A binder for this site has to cover a greasy helical surface while accommodating the charged side chains and exposed loop backbone beside it. Burying hydrocarbon is favorable, but burying a charge without a partner is costly. The target is a CopG family ribbon-helix-helix protein from Hymenobacter, and the binder is a three-helix minibinder of 94 residues.

Target sequence: MIQTMERFYLYLMKKEKTERTGKKQVGLEVTVEEKELAEKVAKERGLGFSALVRLLIKDEARRLGIL

Starting binder: SEKEFFRVIMEELTKVLIAVLLDKGVTDEETLDRVFSKELREMNSIALKLIEKLVEKEGKNLSEKEKKNLVDKKMDRYDDAAIPLREFLLEDLQ

This is the structural model for those sequences.
């Protein structure tokens, strides 16, 4: 437990710093219905819309073997 | 300040980490996602209140719209940190 928490702290500190300085904004055009659905899905996951999109991209990349 | 904000991230996401690690039923990705999402939703309420308090303290000269935008931006950064937490837990599951 303590070693796992320490590993997470180091991992998160590295990731938070990198993502704060390395993110680019991109635009998406979606229908109103798609926007509303995405917001509901994001709420179910406990994430904002941007974080949901990033999670789904990583999951799809992992499924495709790109990661 | 950045120190206070990072403390919010670490304290609240550590609670999520602990809750998932202590859940003996979390043995596959589907169950991990279900438990993780539940715990994250619970901690988000607390994180939001802490971030609102921080923005009120540091943004006394801001309009209400500017404060809301700043809260939203900080919540985005908090949410971003949940992604590497989930990735960490997925690796630990395996």
């Amino acid at each position: 437990m303590i070693q796992t928490m320490e590993r997470f702290y180091l991992y998160l500190m590295k990731k938070e710093k990198t993502e704060r300085t390395g993110k680019k904004q991109v635009g998406l055009e979606v229908t109103v219905e798609e926007k509303e659905l995405a917001e509901k899905v994001a709420k179910e996951r406990g994430l904002g819309f941007s974080a949901l999109v990033r999670l789904l991209i990583k999951d799809e990349a992992r499924r495709l073997g790109i990661l | 300040s950045e120190k206070e904000f990072f403390r919010v991230i670490m304290e609240e996401l550590t609670k999520v980490l602990i809750a998932v690690l202590l859940d003996k039923g979390v043995t596959d990705e589907e169950t991990l996602d279900r438990v993780f999402s539940k715990e994250l939703r619970e901690m988000n309420s607390i994180a939001l209140k802490l971030i609102e308090k921080l923005v009120e303290k540091e943004g006394k000269n801001l309009s209400e719209k500017e404060k809301k935008n700043l809260v939203d931006k900080k919540m985005d950064r908090y949410d971003d940190a949940a992604i590497p937490l989930r990735e960490f837990l997925l690796e630990d599951l395996q």

Binder helices 1 and 3 flank the target's N-terminal helix, around F8, Y11 and L12. Helices 2 and 3 meet the target's G46–G48 loop and nearby charges, including R45, R54, K58 and D59. All structures and changes in binding described here are predictions, not measurements. Each mutant is made from, and compared with, the best design so far, called the reference. Mutations always refer to the binder.

## Mutant 1: two helix 3 positions

A81K/F88Y is much less likely to bind, by the model. In the reference, A81 grazes target L12, and F88 lies against target T4, R7, F8 and Y11. The mutant cannot be placed reliably. A long, charged lysine or an added hydroxyl may fit poorly against this helix, but either could be responsible.

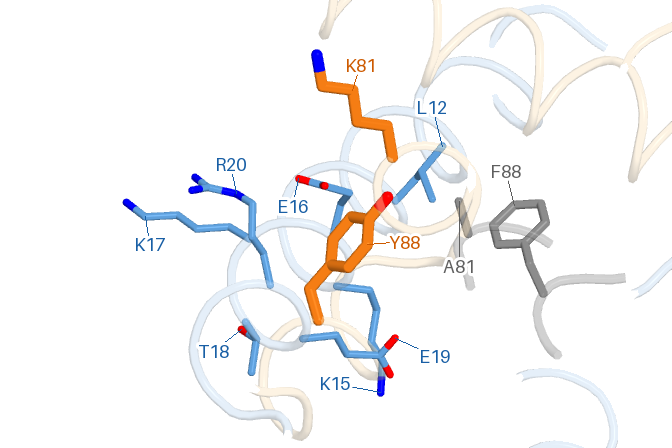
A81K/F88Y laid onto the reference pose near target L12 and K15–R20, with old side chains in gray, new ones in orange and target residues in blue. These views use one predicted model apiece and draw its polar contacts as dashes; the text counts only contacts that most of the models share.

## Mutant 2: branched side chains

L13I/D92V is predicted to be harmless, with no real gain. I13 brushes target L12, where leucine had no lasting contact, and V92 gives up the salt bridge to target R7. Binder E87 also loses target Y11 and K58, while binder D76 gains target K23. These outer polar contacts appear exchangeable, and the reference stays.

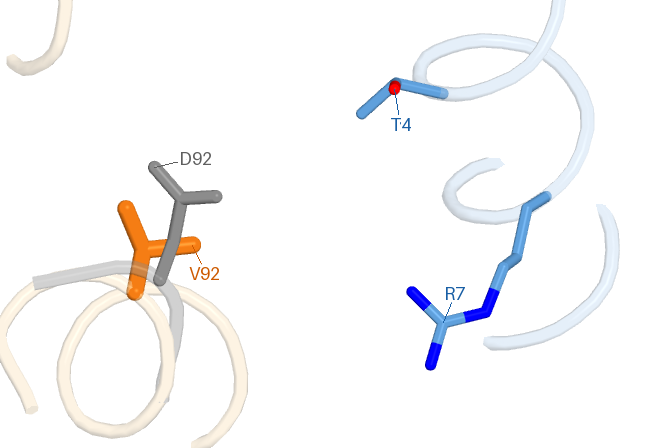
D92V beside target T4 and R7.

## Mutant 3: a ring and a charge reversal

For L17Y/R41E, the predicted effect is negative. L17 rests on target M5 and F8, and R41 hydrogen-bonds to the backbone of target E44. No dependable pose emerges for the mutant. Tyrosine may crowd the first site, while glutamate cannot donate the hydrogen bond and brings a like charge toward E44.

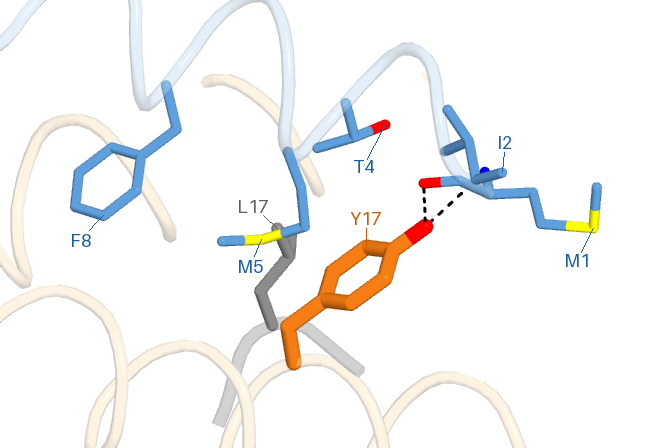
L17Y among target M1, T4, M5 and F8.

## Mutant 4: replacing two charges

D79L/R86Y is predicted to be very harmful. D79 normally hydrogen-bonds to the backbone of target G48, while R86 lies along target L55 and pairs with D59. The model finds no convincing complex. Leucine cannot form that hydrogen bond, nor tyrosine that salt bridge, so both losses are plausible causes.

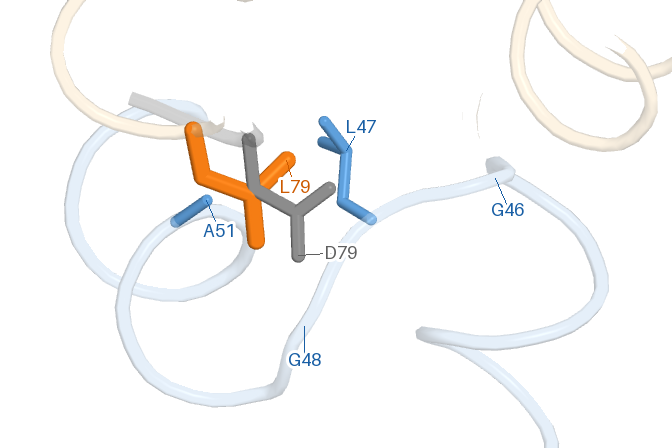
D79L laid onto the reference pose, beside target G46–G48 and A51.

## Mutant 5: a pair of amides

With D79N/R86N, binding becomes far less likely in the model, and the pose is again uncertain. Asparagine keeps the size of D79 but is a weaker acceptor for the target's G48 backbone. At 86 it lacks both the reach and the charge to pair with target D59. Polarity alone seems insufficient at one or both positions.

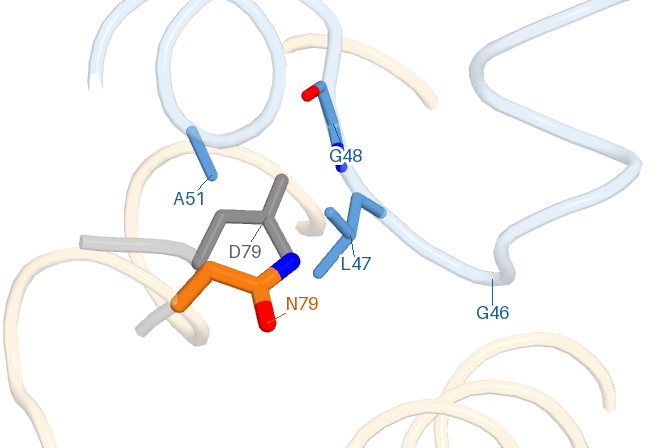
D79N beside target G46–G48 and A51.

## Mutant 6: conservative exchanges

D80E/L85I leaves predicted binding essentially unchanged. The longer E80 keeps the salt bridges to target K23 and R54, adds a hydrogen bond to S50 and leans on A51 and R54. I85 meets target F8 as leucine did. Preserving charge and aliphatic character seems sufficient here, but the extra contacts bring no advantage and neither mutation is kept.

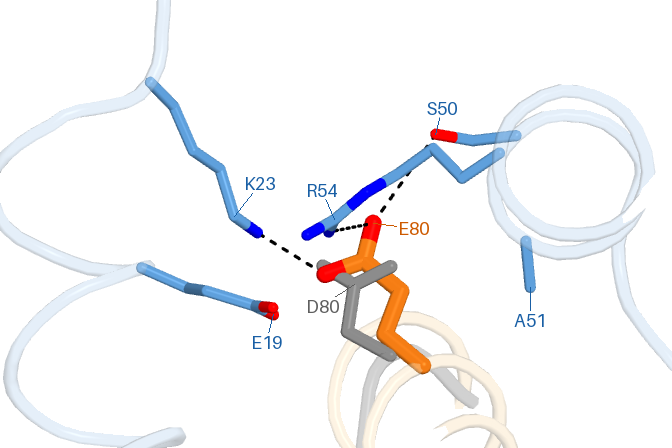
D80E with target K23, S50, A51 and R54.

## Mutant 7: three aromatic substitutions

The predicted effect of F6Y/L40F/L85F is strongly negative. In the reference, F6 touches target M13, L40 covers G46 and L47, and L85 meets F8. The mutant has no trustworthy pose. Every replacement is larger, so crowding is a reasonable guess, although it cannot be assigned to one position.

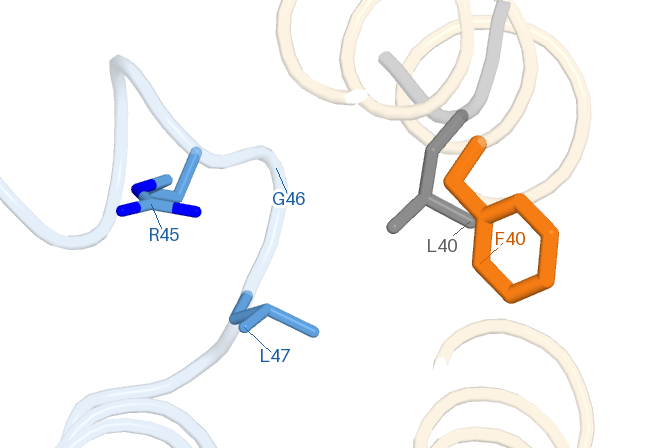
L40F laid onto the reference pose, next to target R45, G46 and L47.

## Mutant 8: smaller side chains

I83A/E87G is predicted to do severe harm. I83 sits against target A51, R54 and K58, while E87 hydrogen-bonds to Y11 and pairs with K58. The mutant cannot be docked with confidence. Alanine probably leaves a gap, and glycine tends to destabilize a helix. Mutant 2 lost the same E87 contacts harmlessly, so their loss alone is an unlikely explanation.

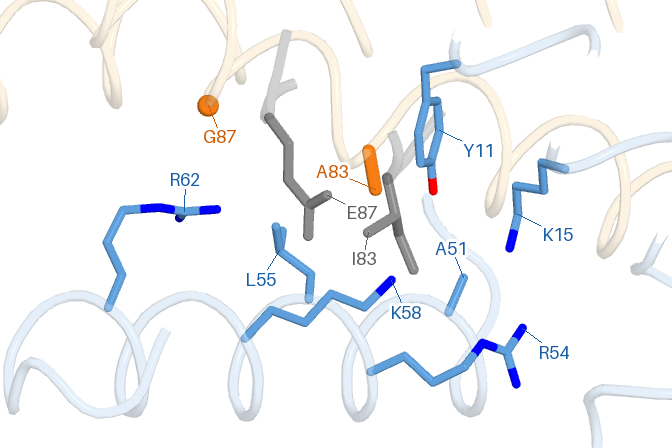
I83A/E87G facing target Y11, A51, R54, L55 and K58.

## Mutant 9: exchanging two phenylalanines

F6K/F88M is more likely to bind, by the model. Position 6 trades its contact with target M13 for a salt bridge to E16. M88 loses target T4 but still lies against R7, F8 and Y11, and gains a backbone hydrogen bond with R7. Elsewhere, binder I9 reaches target L12, and binder R41 pairs with target E44.

Lysine may suit the polar edge of the site, and flexible methionine may settle more easily among the target's rings. Their contributions cannot be separated, and both enter the new reference.

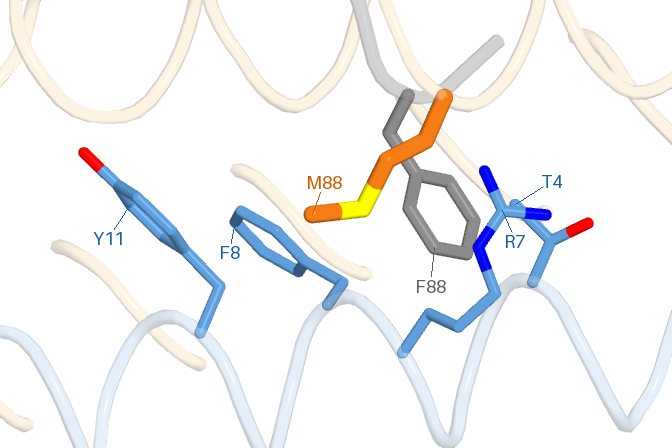
F88M against target T4, R7, F8 and Y11.

## Mutant 10: three polar substitutions

I18K/D80H/I83N is predicted to be highly harmful. I18 only skims target M5, but D80 pairs with K23 and R54, and I83 now rests on A51 and L55. No reliable arrangement is found. Histidine removes the negative charge that mutant 6 preserved, and asparagine puts an amide on a nonpolar patch; either could contribute, as could the lysine.

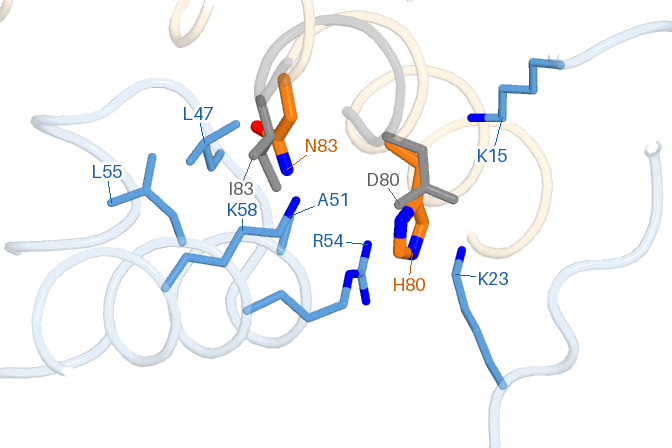
D80H/I83N laid onto the reference pose, near target K23, A51, R54 and L55.

## Mutant 11: moving a methyl group

L22I makes binding much less likely, according to the model. Both residues touch target M1. Binder I9 loses target L12, while binder I83 and L89 pick up contacts, so the interface does not explain so large a drop. Isoleucine branches closer to the backbone and might disturb the end of helix 1.

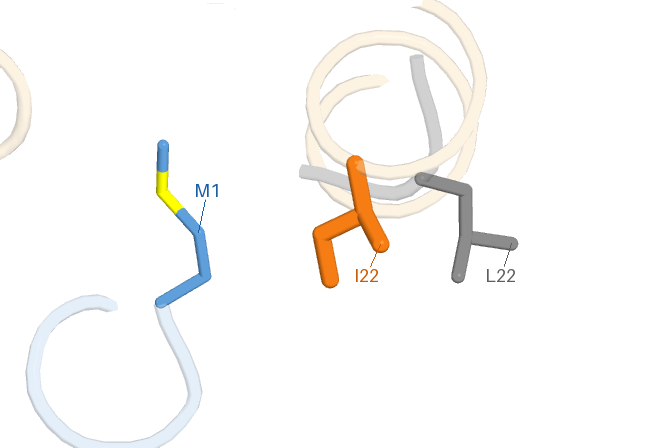
L22I next to target M1.

## Mutant 12: tryptophan and two bases

M10W/T27K/N44R is predicted to be helpful. Where M10 reached target Y9 and L12, W10 also covers M5 and F8. R44 lies along target G46 and L47, replacing asparagine's hydrogen bond to the G46 backbone. Position 27, in a binder loop, makes no persistent target contact in either form.

The broad indole ring is an appealing explanation, since it spans more of the hydrophobic helix face, but it is not tested alone. All three mutations are carried forward.

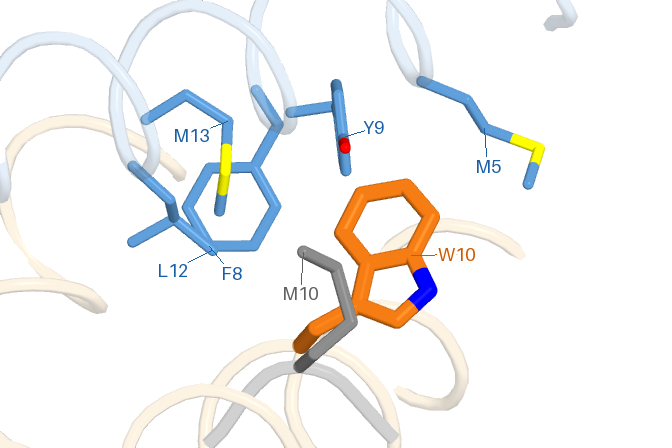
M10W against target M5, F8, Y9, L12 and M13.

## Mutant 13: a proline in helix 3

For P84K, the predicted effect is positive. Lysine touches target Y11 just as proline did. Elsewhere, binder K6 gains contact with target M13 and a hydrogen bond to the L12 backbone. Proline lacks the amide hydrogen needed for regular helical bonding, so replacing it may steady helix 3, while lysine's hydrocarbon stem can still rest against the tyrosine. This mutant becomes the reference.

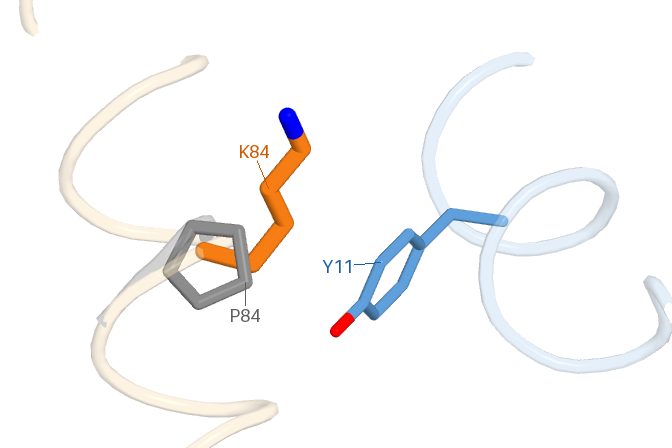
P84K beside target Y11.

## Mutant 14: hydrophobic exchanges

W10F/L40I/I83L is less likely to bind, by the model. F10 reaches the same target residues as tryptophan, though with a smaller ring. I40 keeps target G46 but loses L47, and L83 adds L47 to its contacts with A51 and L55. With so much contact retained, the decline may reflect finer differences in shape. The reference is unchanged.

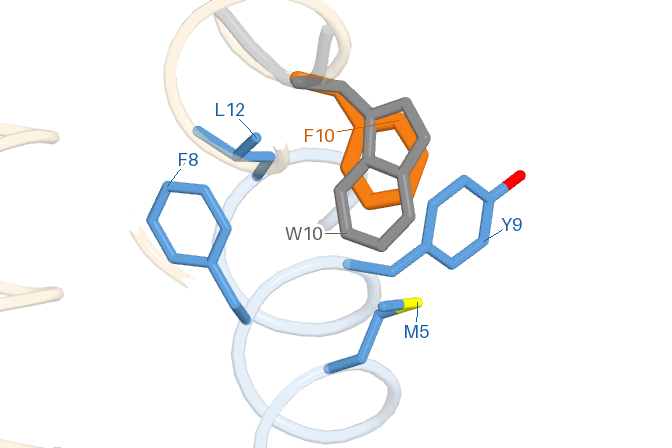
W10F against target M5, F8, Y9 and L12.

## Mutant 15: threonine and a longer acid

L13T/D79E is predicted to be harmful. T13 still touches target F8, and E79 retains aspartate's contacts with L47, A51 and the G48 backbone. However, binder L17 and L22 lose target T4 and M1, respectively. Threonine may offer too little nonpolar surface, or the longer acid may shift the fit; the local contacts do not distinguish these ideas.

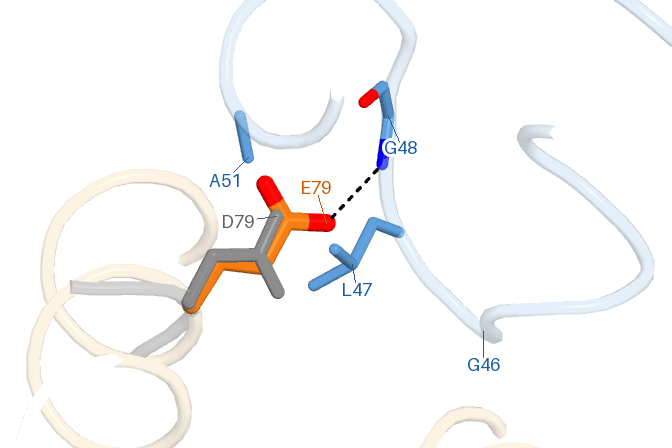
D79E beside target G46–G48 and A51.

## Mutant 16: the end of helix 3

The predicted effect of L85M/D92S is neutral. M85 takes over leucine's contact with target F8. S92 only grazes target T4, giving up aspartate's hydrogen bond there and its salt bridge to R7. As in mutant 2, that bridge appears dispensable. Neither mutation is adopted.

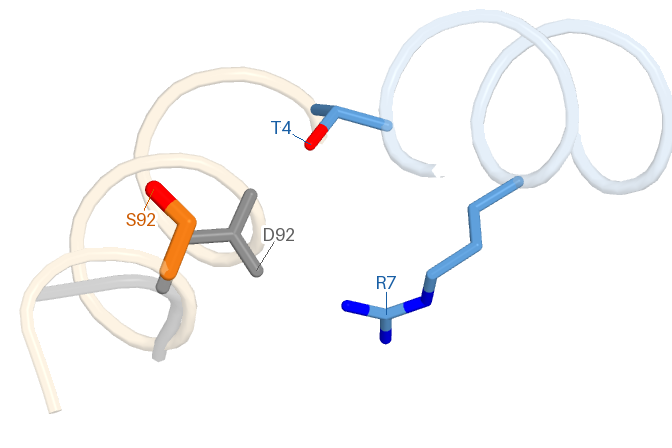
D92S near target T4 and R7.

## Mutant 17: both sides of the target helix

W10M/V20I/M88K is far less likely to bind, by the model. M10 keeps only target Y9, and K88 loses methionine's hold on R7, F8 and Y11. Position 20 stays out of regular contact. Methionine at 10 served in earlier references, so the size of the drop casts suspicion on K88, a positive charge near target R7, though the combination prevents a firm assignment.

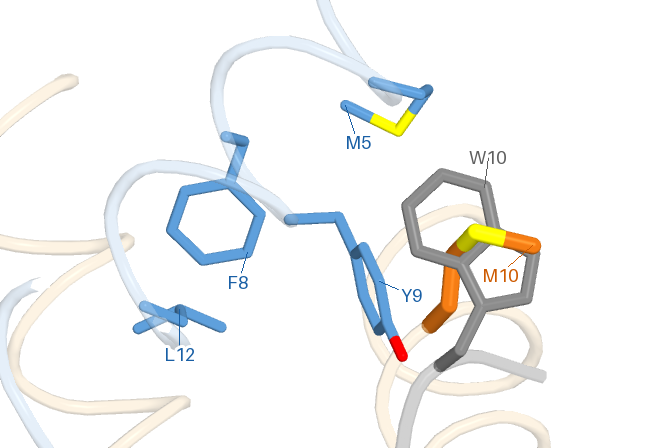
W10M facing target M5, F8, Y9 and L12.

## Mutant 18: shorter polar side chains

E29D/R86N has a strongly negative predicted effect. D29 no longer reaches target R62, and N86 loses both L55 and the salt bridge to D59. The pairing of binder D33 with target R45 also disappears. Although E29 and R86 each sit near like charges, relieving that repulsion apparently does not repay the lost interactions.

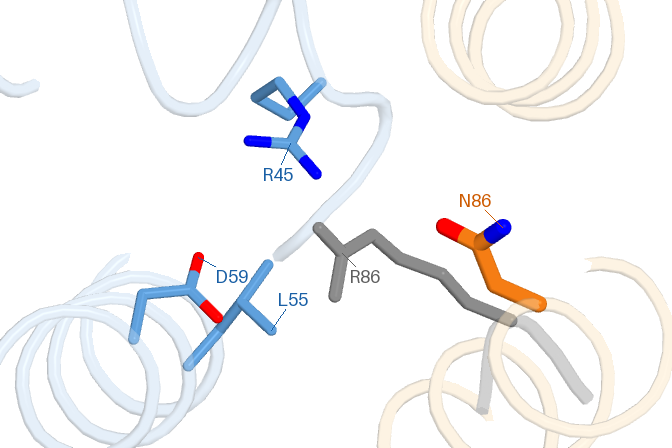
R86N near target R45, L55 and D59.

## What the predictions favor

The best design is mutant 13, which carries F6K/M10W/T27K/N44R/P84K/F88M. It has a confidently modelled interface and is predicted to be much more likely to bind than the starting design.

Final binder: SEKEFKRVIWEELTKVLIAVLLDKGVKDEETLDRVFSKELREMRSIALKLIEKLVEKEGKNLSEKEKKNLVDKKMDRYDDAAIKLREMLLEDLQ

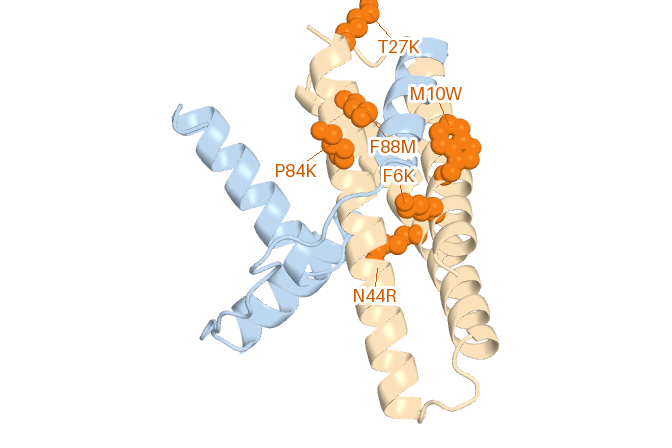
The final complex, with the target in pale blue, the binder in pale orange and side chains that differ from the start as orange spheres.

The predictions favor enclosing the target's N-terminal helix with well-fitted nonpolar groups: tryptophan at binder position 10, methionine at 88, leucines at 13, 17 and 22, and leucine or a similar non-aromatic residue at 85. Lysine suits the edge at 6 and is preferred to proline at 84. Binder L40 and R44 cover the target's glycine-containing loop, while I83 rests on target A51 and L55.

Around these patches, the model favors charges that reach their partners: binder D79 at the target's G48 backbone, either acid at 80 for K23 and R54, R86 for D59 and E29 for R62. Position 92 is permissive.

The changes to avoid, by these predictions, are isoleucine at 22, a charge at 88, neutralizing 79, 80 or 86, shrinking 83, and new aromatic rings at 17, 40 or 85. Only L22I and P84K are tested alone, so the other preferences remain inferences from combined mutations and modelled contacts.